Researcher: The target is the damage-inducible protein DinB from Cyclobacteriaceae.

Target sequence: MGSSDLKAQTYFFDQFPDVWKRSMSNSRELAEAMPANLYDYKPTPEAMSFGDQILHIASNISYLTATINGERKSFFEKEDSQSLDKDSIIEILDAANNYVLELIKETEKSQLDEEIVFANENMTKENIFYLLRGHQTHHRGQCLVYLRLNGIKAPGYVGW

Starting minibinder sequence: DDDDDDDDDDELTEEERELLKRLLSLWDAYYNADDDEDGEAIEPELEEAMEIMQAMEEVIEERADNEEIASVFRELLETLADMIEELEMRARKH

A model of the two together, with the target as the first chain:
Amino acid sequence: MGSSDLKAQTYFFDQFPDVWKRSMSNSRELAEAMPANLYDYKPTPEAMSFGDQILHIASNISYLTATINGERKSFFEKEDSQSLDKDSIIEILDAANNYVLELIKETEKSQLDEEIVFANENMTKENIFYLLRGHQTHHRGQCLVYLRLNGIKAPGYVGW
Amino acid sequence: DDDDDDDDDDELTEEERELLKRLLSLWDAYYNADDDEDGEAIEPELEEAMEIMQAMEEVIEERADNEEIASVFRELLETLADMIEELEMRARKH
């Protein structure tokens, strides 16, 4: 069995896949709501564009899932990012989010307690999955600000 | 003949727009602190975060009759509160 409490792992298997699906949907809805001609919008000259904010979600997923799998999965080529249109960026977001969902579904109880080093701290693979969720929520909040600065209505947040 | 009221209700004021830009700047500082590779993190100031939270609460009260705008600020307030909790936990590790 694993070294962790069986009751703690029940949340990951019974509830977290649905939590992740809602997180995916929240980000995708914002990406769809922004008009294609505003994907280059920056709130200040120093800020990322809206398109880059969405691509950053995929890059974060690539980075964090590598700590789970030991190998990095790339969802887009960095040198291509400035030529990607809205539809391509949404496809990249979908691919990254579905990859995490697949990893959640494939994770066995014995793997969840495996320790890794992340940011010079010992963490479990379970902790990395929860960190993925938190990072997406944060970047969704940033994308929401981009929409509202352009007068665009966004769907309501279902973040639990 | 009532479309002007809808347009006014749905548009952000200059103060609200500047508040949102302050929030983005605060979030940038938090994100950079997480990714600082030179060993000197730039931590967002908790006082600034709390000031932004209070200003957002005031917008929610002022916009009570405009759910589309009020709900946006409520969502952002929840996200900001999560960030503040994260910052407090990081400070305890140091």

All structures and binding effects discussed here are computed, not measured.

What happens with D8A and E67P in the binder?

Modeller: Predicted affinity is essentially unchanged. Neither position, in helix 1 or helix 4, holds a steady contact with the target before or after. Binder Asn32 picks up a contact with target Met48, to no evident benefit. The starting design remains the template, the best so far.

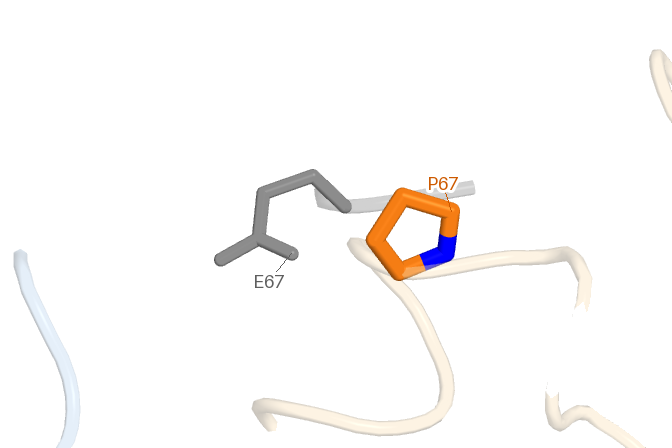
E67P, with the old side chain gray and the new one orange; target residues would be blue, but none is close enough to draw. These views use one predicted model apiece and draw its polar contacts as dashes; the description keeps to bonds found in a majority of the models.

Researcher: What about D10Y, L12F and L76A?

Modeller: Predicted affinity falls. Binder Tyr10 rests against target Lys153 but loses aspartate's salt bridge to it, while Phe12 meets target Arg148 as leucine did. In helix 4, Ala76 no longer reaches target Gly141, Leu144 and Val145, and binder Glu75 loses its salt bridge to target Arg140. Lost hydrophobic packing is a plausible cause, though no mutation is isolated.

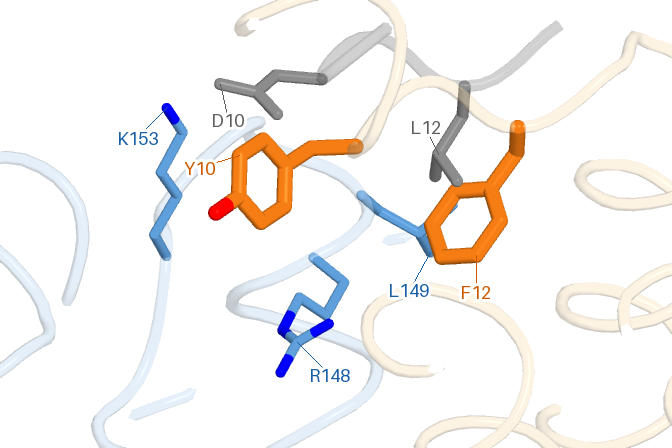
D10Y and L12F beside target Arg148, Leu149 and Lys153.

Researcher: And K21L, Y31D and E67P?

Modeller: The predicted effect is positive, and all three enter the template. In helix 2, Tyr31 lay against target His139, whereas Asp31 hydrogen bonds to target His138 and Gln142. A short carboxylate suits those polar side chains and may explain the gain, though it shares the design with other mutations. Binder position 21 still only grazes target Pro43 and Leu149, and Pro67 makes no lasting contact.

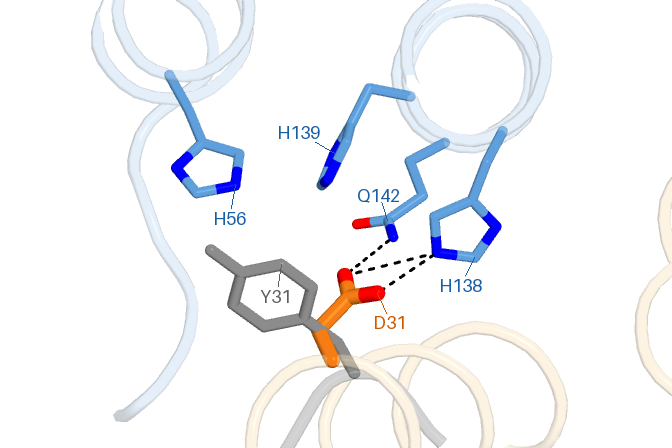
Y31D with target His56, His138, His139 and Gln142.

Researcher: How do D10Q and E68Y fare?

Modeller: Predicted affinity is much lower. Binder Gln10 loses aspartate's links to target Arg148 and Lys153. In this template, Glu68 of helix 4 forms a salt bridge with Arg148 and touches Lys153; tyrosine instead contacts target Tyr157 and hydrogen bonds to the Ala154 backbone. Those new contacts apparently cannot replace the ones with the basic patch.

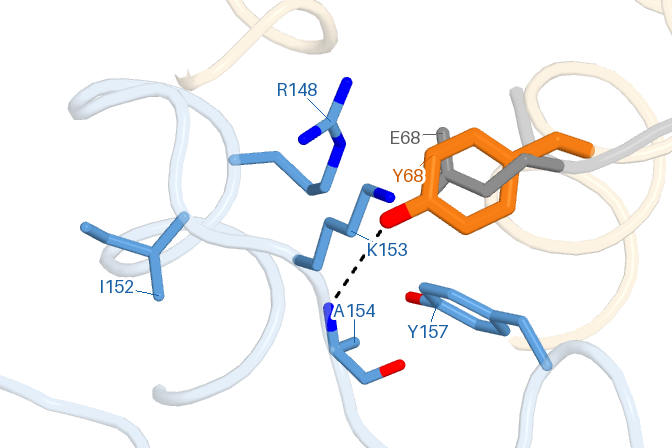
E68Y near target Arg148, Lys153, Ala154 and Tyr157.

Researcher: What does D10Y do alongside E75L?

Modeller: Predicted affinity falls steeply. Binder Tyr10 stays against target Arg148 and Lys153, without the salt bridge. In helix 4, Leu75 keeps glutamate's contacts with target Leu144 and Tyr157 but cannot pair with Arg140. Glutamate offers both a carbon stem for packing and a charged tip, so losing the tip may contribute.

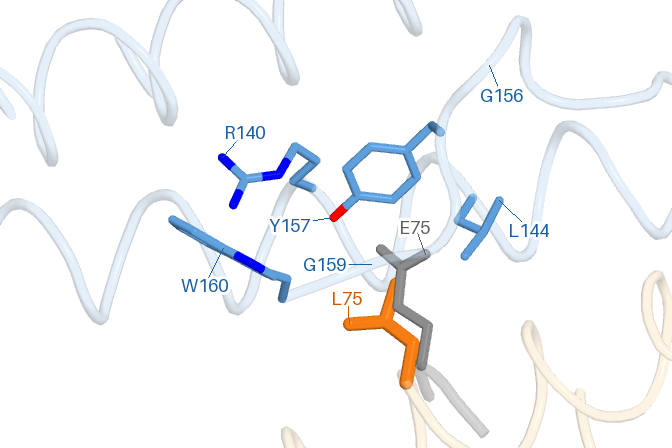
E75L with target Arg140, Leu144, Tyr157 and Trp160.

Researcher: Suppose the mutations are L20F, E68W and E75I.

Modeller: The predicted effect is strongly negative. In helix 2, Phe20 adds target Arg148 to its contacts with Val145 and Leu149, and binder Ile75 reaches target Trp160. However, binder positions 68 and 75 lose their salt bridges to Arg148 and Arg140. Extra hydrophobic contact seems a poor exchange for polar partners to these arginines.

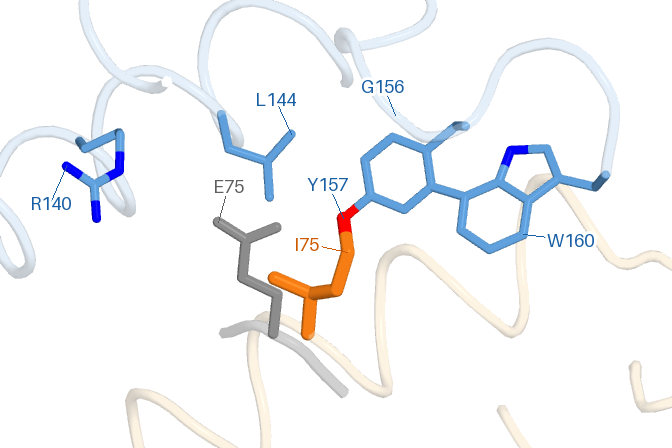
E75I among target Arg140, Leu144, Tyr157 and Trp160.

Researcher: What comes of L24A and D35R?

Modeller: Predicted affinity holds about level, so the template stays. Leu24, in helix 2, contacts target Pro43, Gln142, Val145 and Tyr146; alanine retains only Pro43. Binder loop position 35 has no stable contact either way. Binder Leu21 now settles against target Leu149, which might compensate, but the contacts don't fully explain this tolerance.

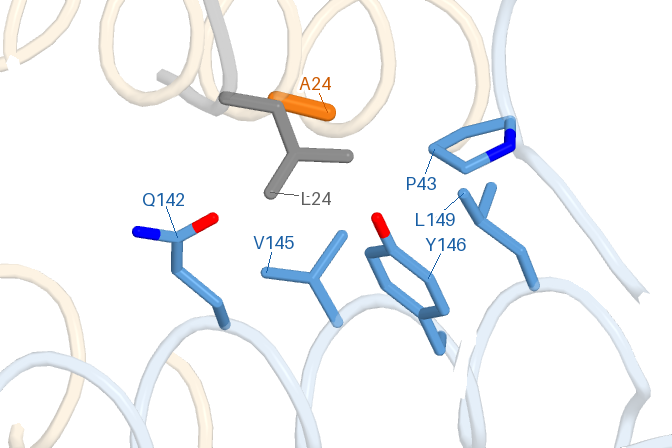
L24A facing target Pro43, Gln142, Val145 and Tyr146.

Researcher: How about L21S, D31N and V72A?

Modeller: Predicted affinity drops sharply, and the binder cannot be placed reliably, so the new contacts are unknown. The mutations remove a peripheral leucine, the charge on the residue bonding to target His138 and Gln142, and part of the helix 4 side chain covering target Leu144 and Arg148. Their effects cannot be separated.

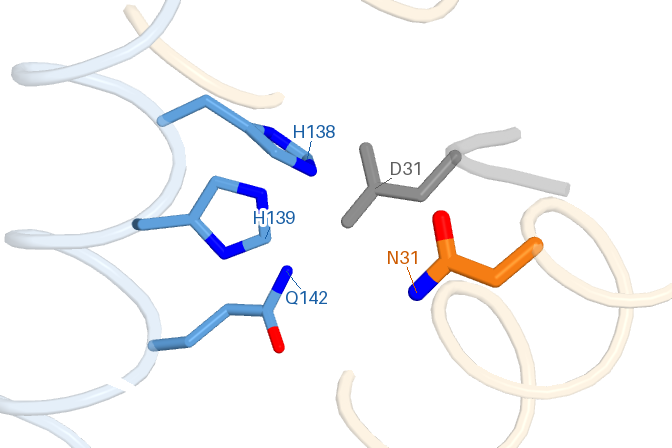
D31N near target His138, His139 and Gln142.

Researcher: And W27F, D31Y and R90K?

Modeller: Predicted affinity is lower, and the binder shifts position. Trp27 in helix 2 spans target His138, Gly141 and Gln142, but the smaller phenylalanine meets only Gln142. Binder Tyr31 keeps a hydrogen bond to His138 and loses the one to Gln142, while position 90 remains uninvolved. Glycine leaves room on a helix surface, which tryptophan may fill better.

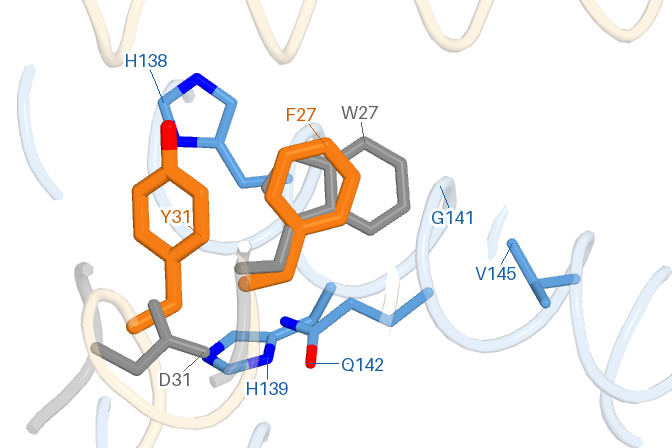
D31Y and W27F with target His138, His139, Gly141 and Gln142.

Researcher: What is the effect of V72T and D82E?

Modeller: Predicted affinity rises, and both helix 4 mutations join the template. Threonine, similar in shape to valine, keeps the contacts with target Leu144 and Arg148 and adds a hydrogen bond to that arginine. Glu82, longer than the unengaged aspartate, forms a salt bridge with target Arg133. Binder Thr79 also meets target Thr137, and a backbone hydrogen bond to Arg148 passes from binder Asp10 to Glu68. Either mutation could be responsible.

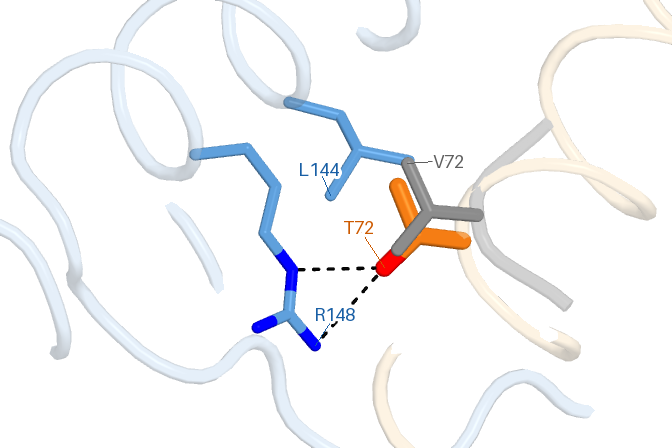
V72T beside target Leu144 and Arg148.

Researcher: Where do D10S, D28I and E68Q lead?

Modeller: The predicted effect is roughly neutral. Binder Ser10 gives up the salt bridge to target Lys153, and Ile28 in helix 2 gains a contact with target Ala47. Binder Gln68 replaces the salt bridge to Arg148 with a hydrogen bond and still touches Lys153. A polar partner for the arginine may suffice there, unless Ile28 masks a loss.

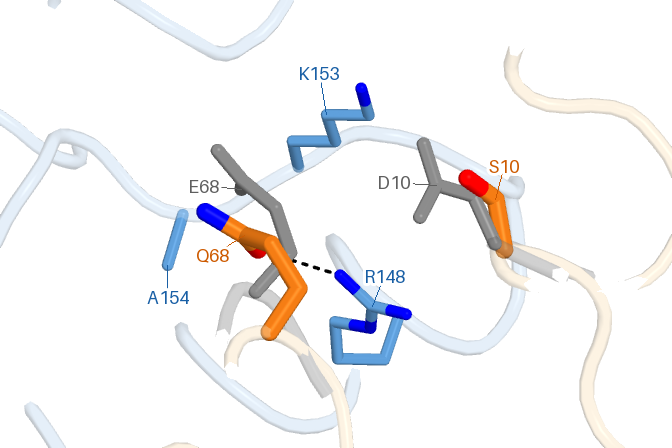
E68Q and D10S near target Arg148, Lys153 and Ala154.

Researcher: And D10S with E11A?

Modeller: Predicted affinity hardly moves. Binder Ser10 only brushes target Lys153, and loop position 11 has no steady partner before or after. The Asp10 salt bridge therefore looks dispensable in this template, which stays as it is.

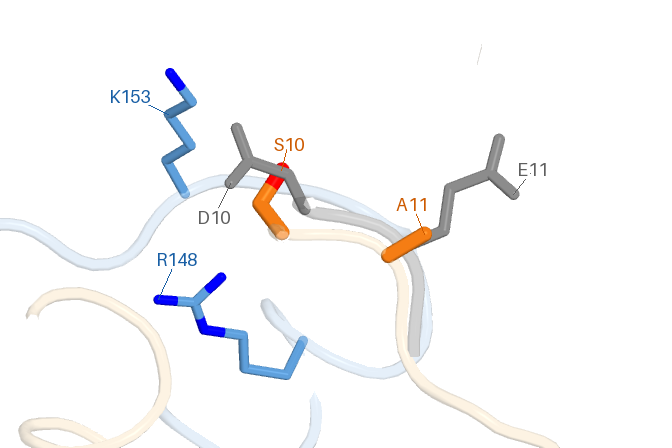
D10S and E11A with target Arg148 and Lys153.

Researcher: What follows from L24V, E68K and E82R?

Modeller: The predicted effect is negative and large. Binder Val24 retains only target Pro43. Binder Lys68 loses the salt bridge to Arg148 and brings a positive charge close to target Lys153, while Arg82 no longer engages target Arg133. Reversing charges opposite a basic surface probably hurts, although the valine may contribute.

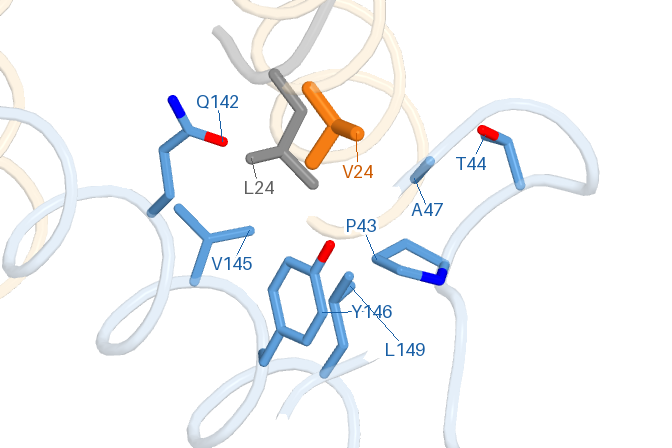
L24V facing target Pro43, Gln142, Val145 and Tyr146.

Researcher: How does the binder respond to L21V and I69Y?

Modeller: Predicted affinity falls a long way. Binder Val21 stays peripheral, now skimming target Thr44. In helix 4, Tyr69 presses against target Arg148, which isoleucine scarcely reached, and neighbouring binder Glu68 loses its contacts with Arg148 and Lys153. The bulky ring may be crowding out a better partner.

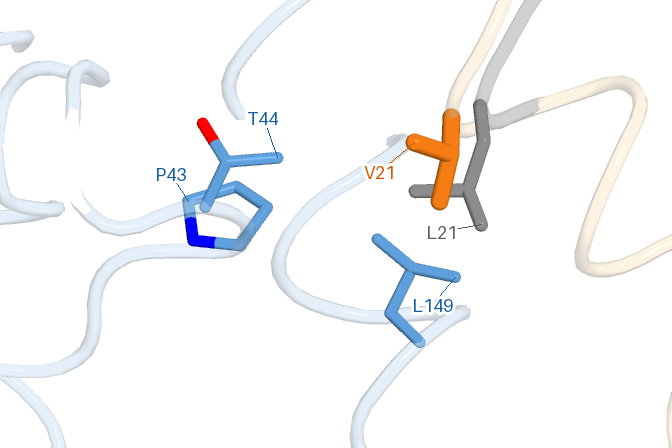
L21V near target Pro43, Thr44 and Leu149.

Researcher: What about L20D with L76M?

Modeller: Predicted affinity is far lower, with no trustworthy placement of the binder. In the template, Leu20 covers target Val145 and Leu149, and Leu76 covers Gly141, Leu144 and Val145. Burying a carboxylate against such nonpolar surface is usually costly, making Asp20 the likelier cause, but methionine is not cleared.

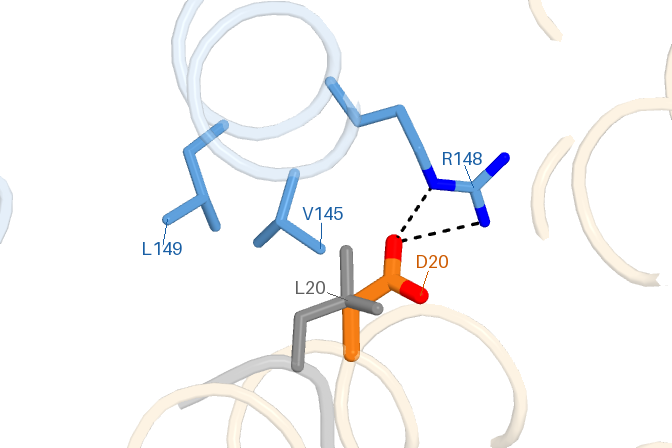
L20D beside target Val145, Arg148 and Leu149.

Researcher: And D10A with I69V?

Modeller: Predicted affinity stays about the same, as does the template. Binder Ala10 loses the salt bridge to target Lys153 but makes a backbone hydrogen bond to Arg148, which needs no particular side chain. Binder Val69, like isoleucine, only skirts Arg148.

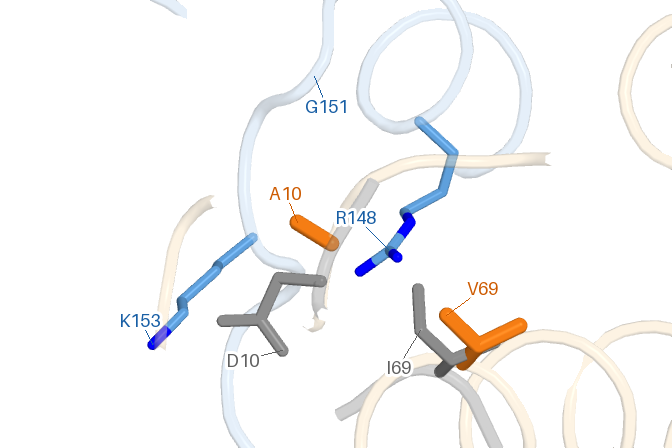
D10A and I69V with target Arg148, Gly151 and Lys153.

Researcher: What do R17Y and L24V give?

Modeller: Predicted affinity goes down. In helix 2, Tyr17 still touches target Leu149 but lacks arginine's hydrogen bond to its backbone. Binder Val24 again keeps only Pro43, and the salt bridge from binder Glu82 to target Arg133 disappears. Since alanine was tolerated at 24, shrinkage alone is an unconvincing explanation; the lost hydrogen bond or valine's poor fit in helices may matter.

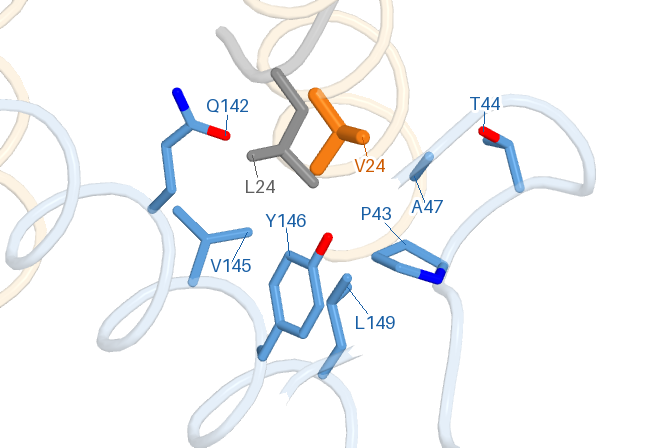
L24V with target Pro43, Val145, Tyr146 and Leu149.

Researcher: How do L23F, L24W and T72Q fare?

Modeller: The predicted effect is sharply negative. Binder Phe23 makes firmer contact with target Val145, and Trp24 adds target Ala47 to leucine's partners. Yet binder Leu20 loses Val145 and Arg17 loses its packing against Leu149, suggesting that the larger rings displace their neighbours. Binder Gln72 keeps a hydrogen bond to target Arg148 but leaves Leu144.

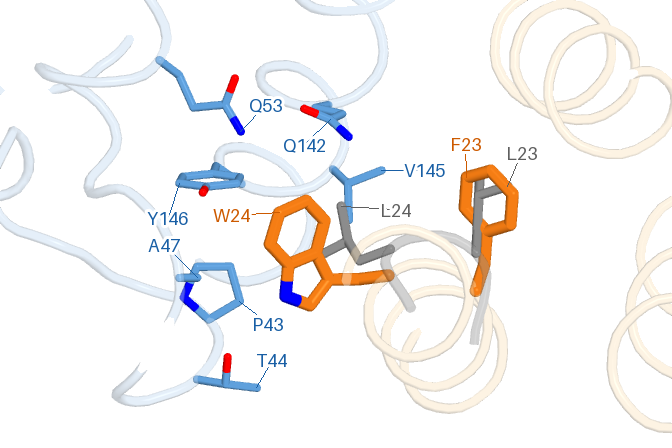
L24W and L23F near target Pro43, Ala47, Gln142, Val145 and Tyr146.

Researcher: Which design is best overall?

Modeller: The template carrying K21L, Y31D, E67P, V72T and D82E. Its predicted affinity is much higher than the starting design's, and its interface is modelled with confidence.

Its sequence is: DDDDDDDDDDELTEEERELLLRLLSLWDAYDNADDDEDGEAIEPELEEAMEIMQAMEEVIEERADNPEIASTFRELLETLAEMIEELEMRARKH

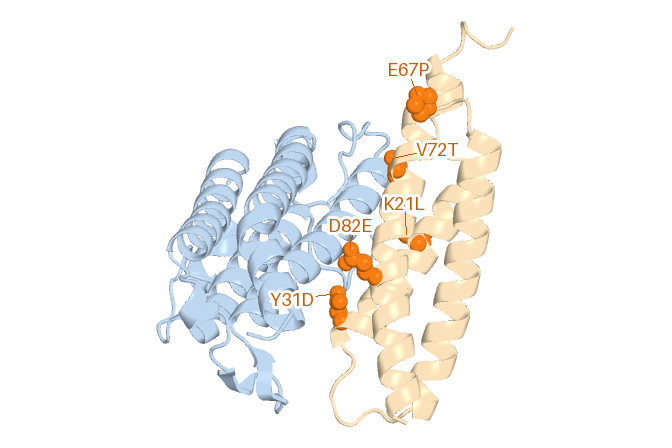
The final complex, with the target pale blue, the binder pale orange and side chains that differ from the start as orange spheres.

Researcher: What does this target want from a binder?

Modeller: The predictions favor a hydrophobic centre bordered by polar partners, presented mainly by helices 2 and 4. Binder Leu20, Trp27 and Leu76 cover the target surface around Gly141, Leu144, Val145 and Leu149. Leu24 joins them, though alanine is tolerated there.

Around that centre, they favor binder Asp31 facing target His138 and Gln142, Glu75 facing Arg140, Glu82 facing Arg133, and Arg17 bonding to the Leu149 backbone. Target Arg148 suits threonine at binder position 72 and glutamate, or possibly glutamine, at 68. Binder position 10 accepts small neutral residues.

Predicted affinity is lower in designs that put charge in the centre, place positive or hydrophobic residues at 68, 75 or 82, or add bulky rings around positions 23, 24 and 69. Because the mutations come in groups, these preferences remain inferences.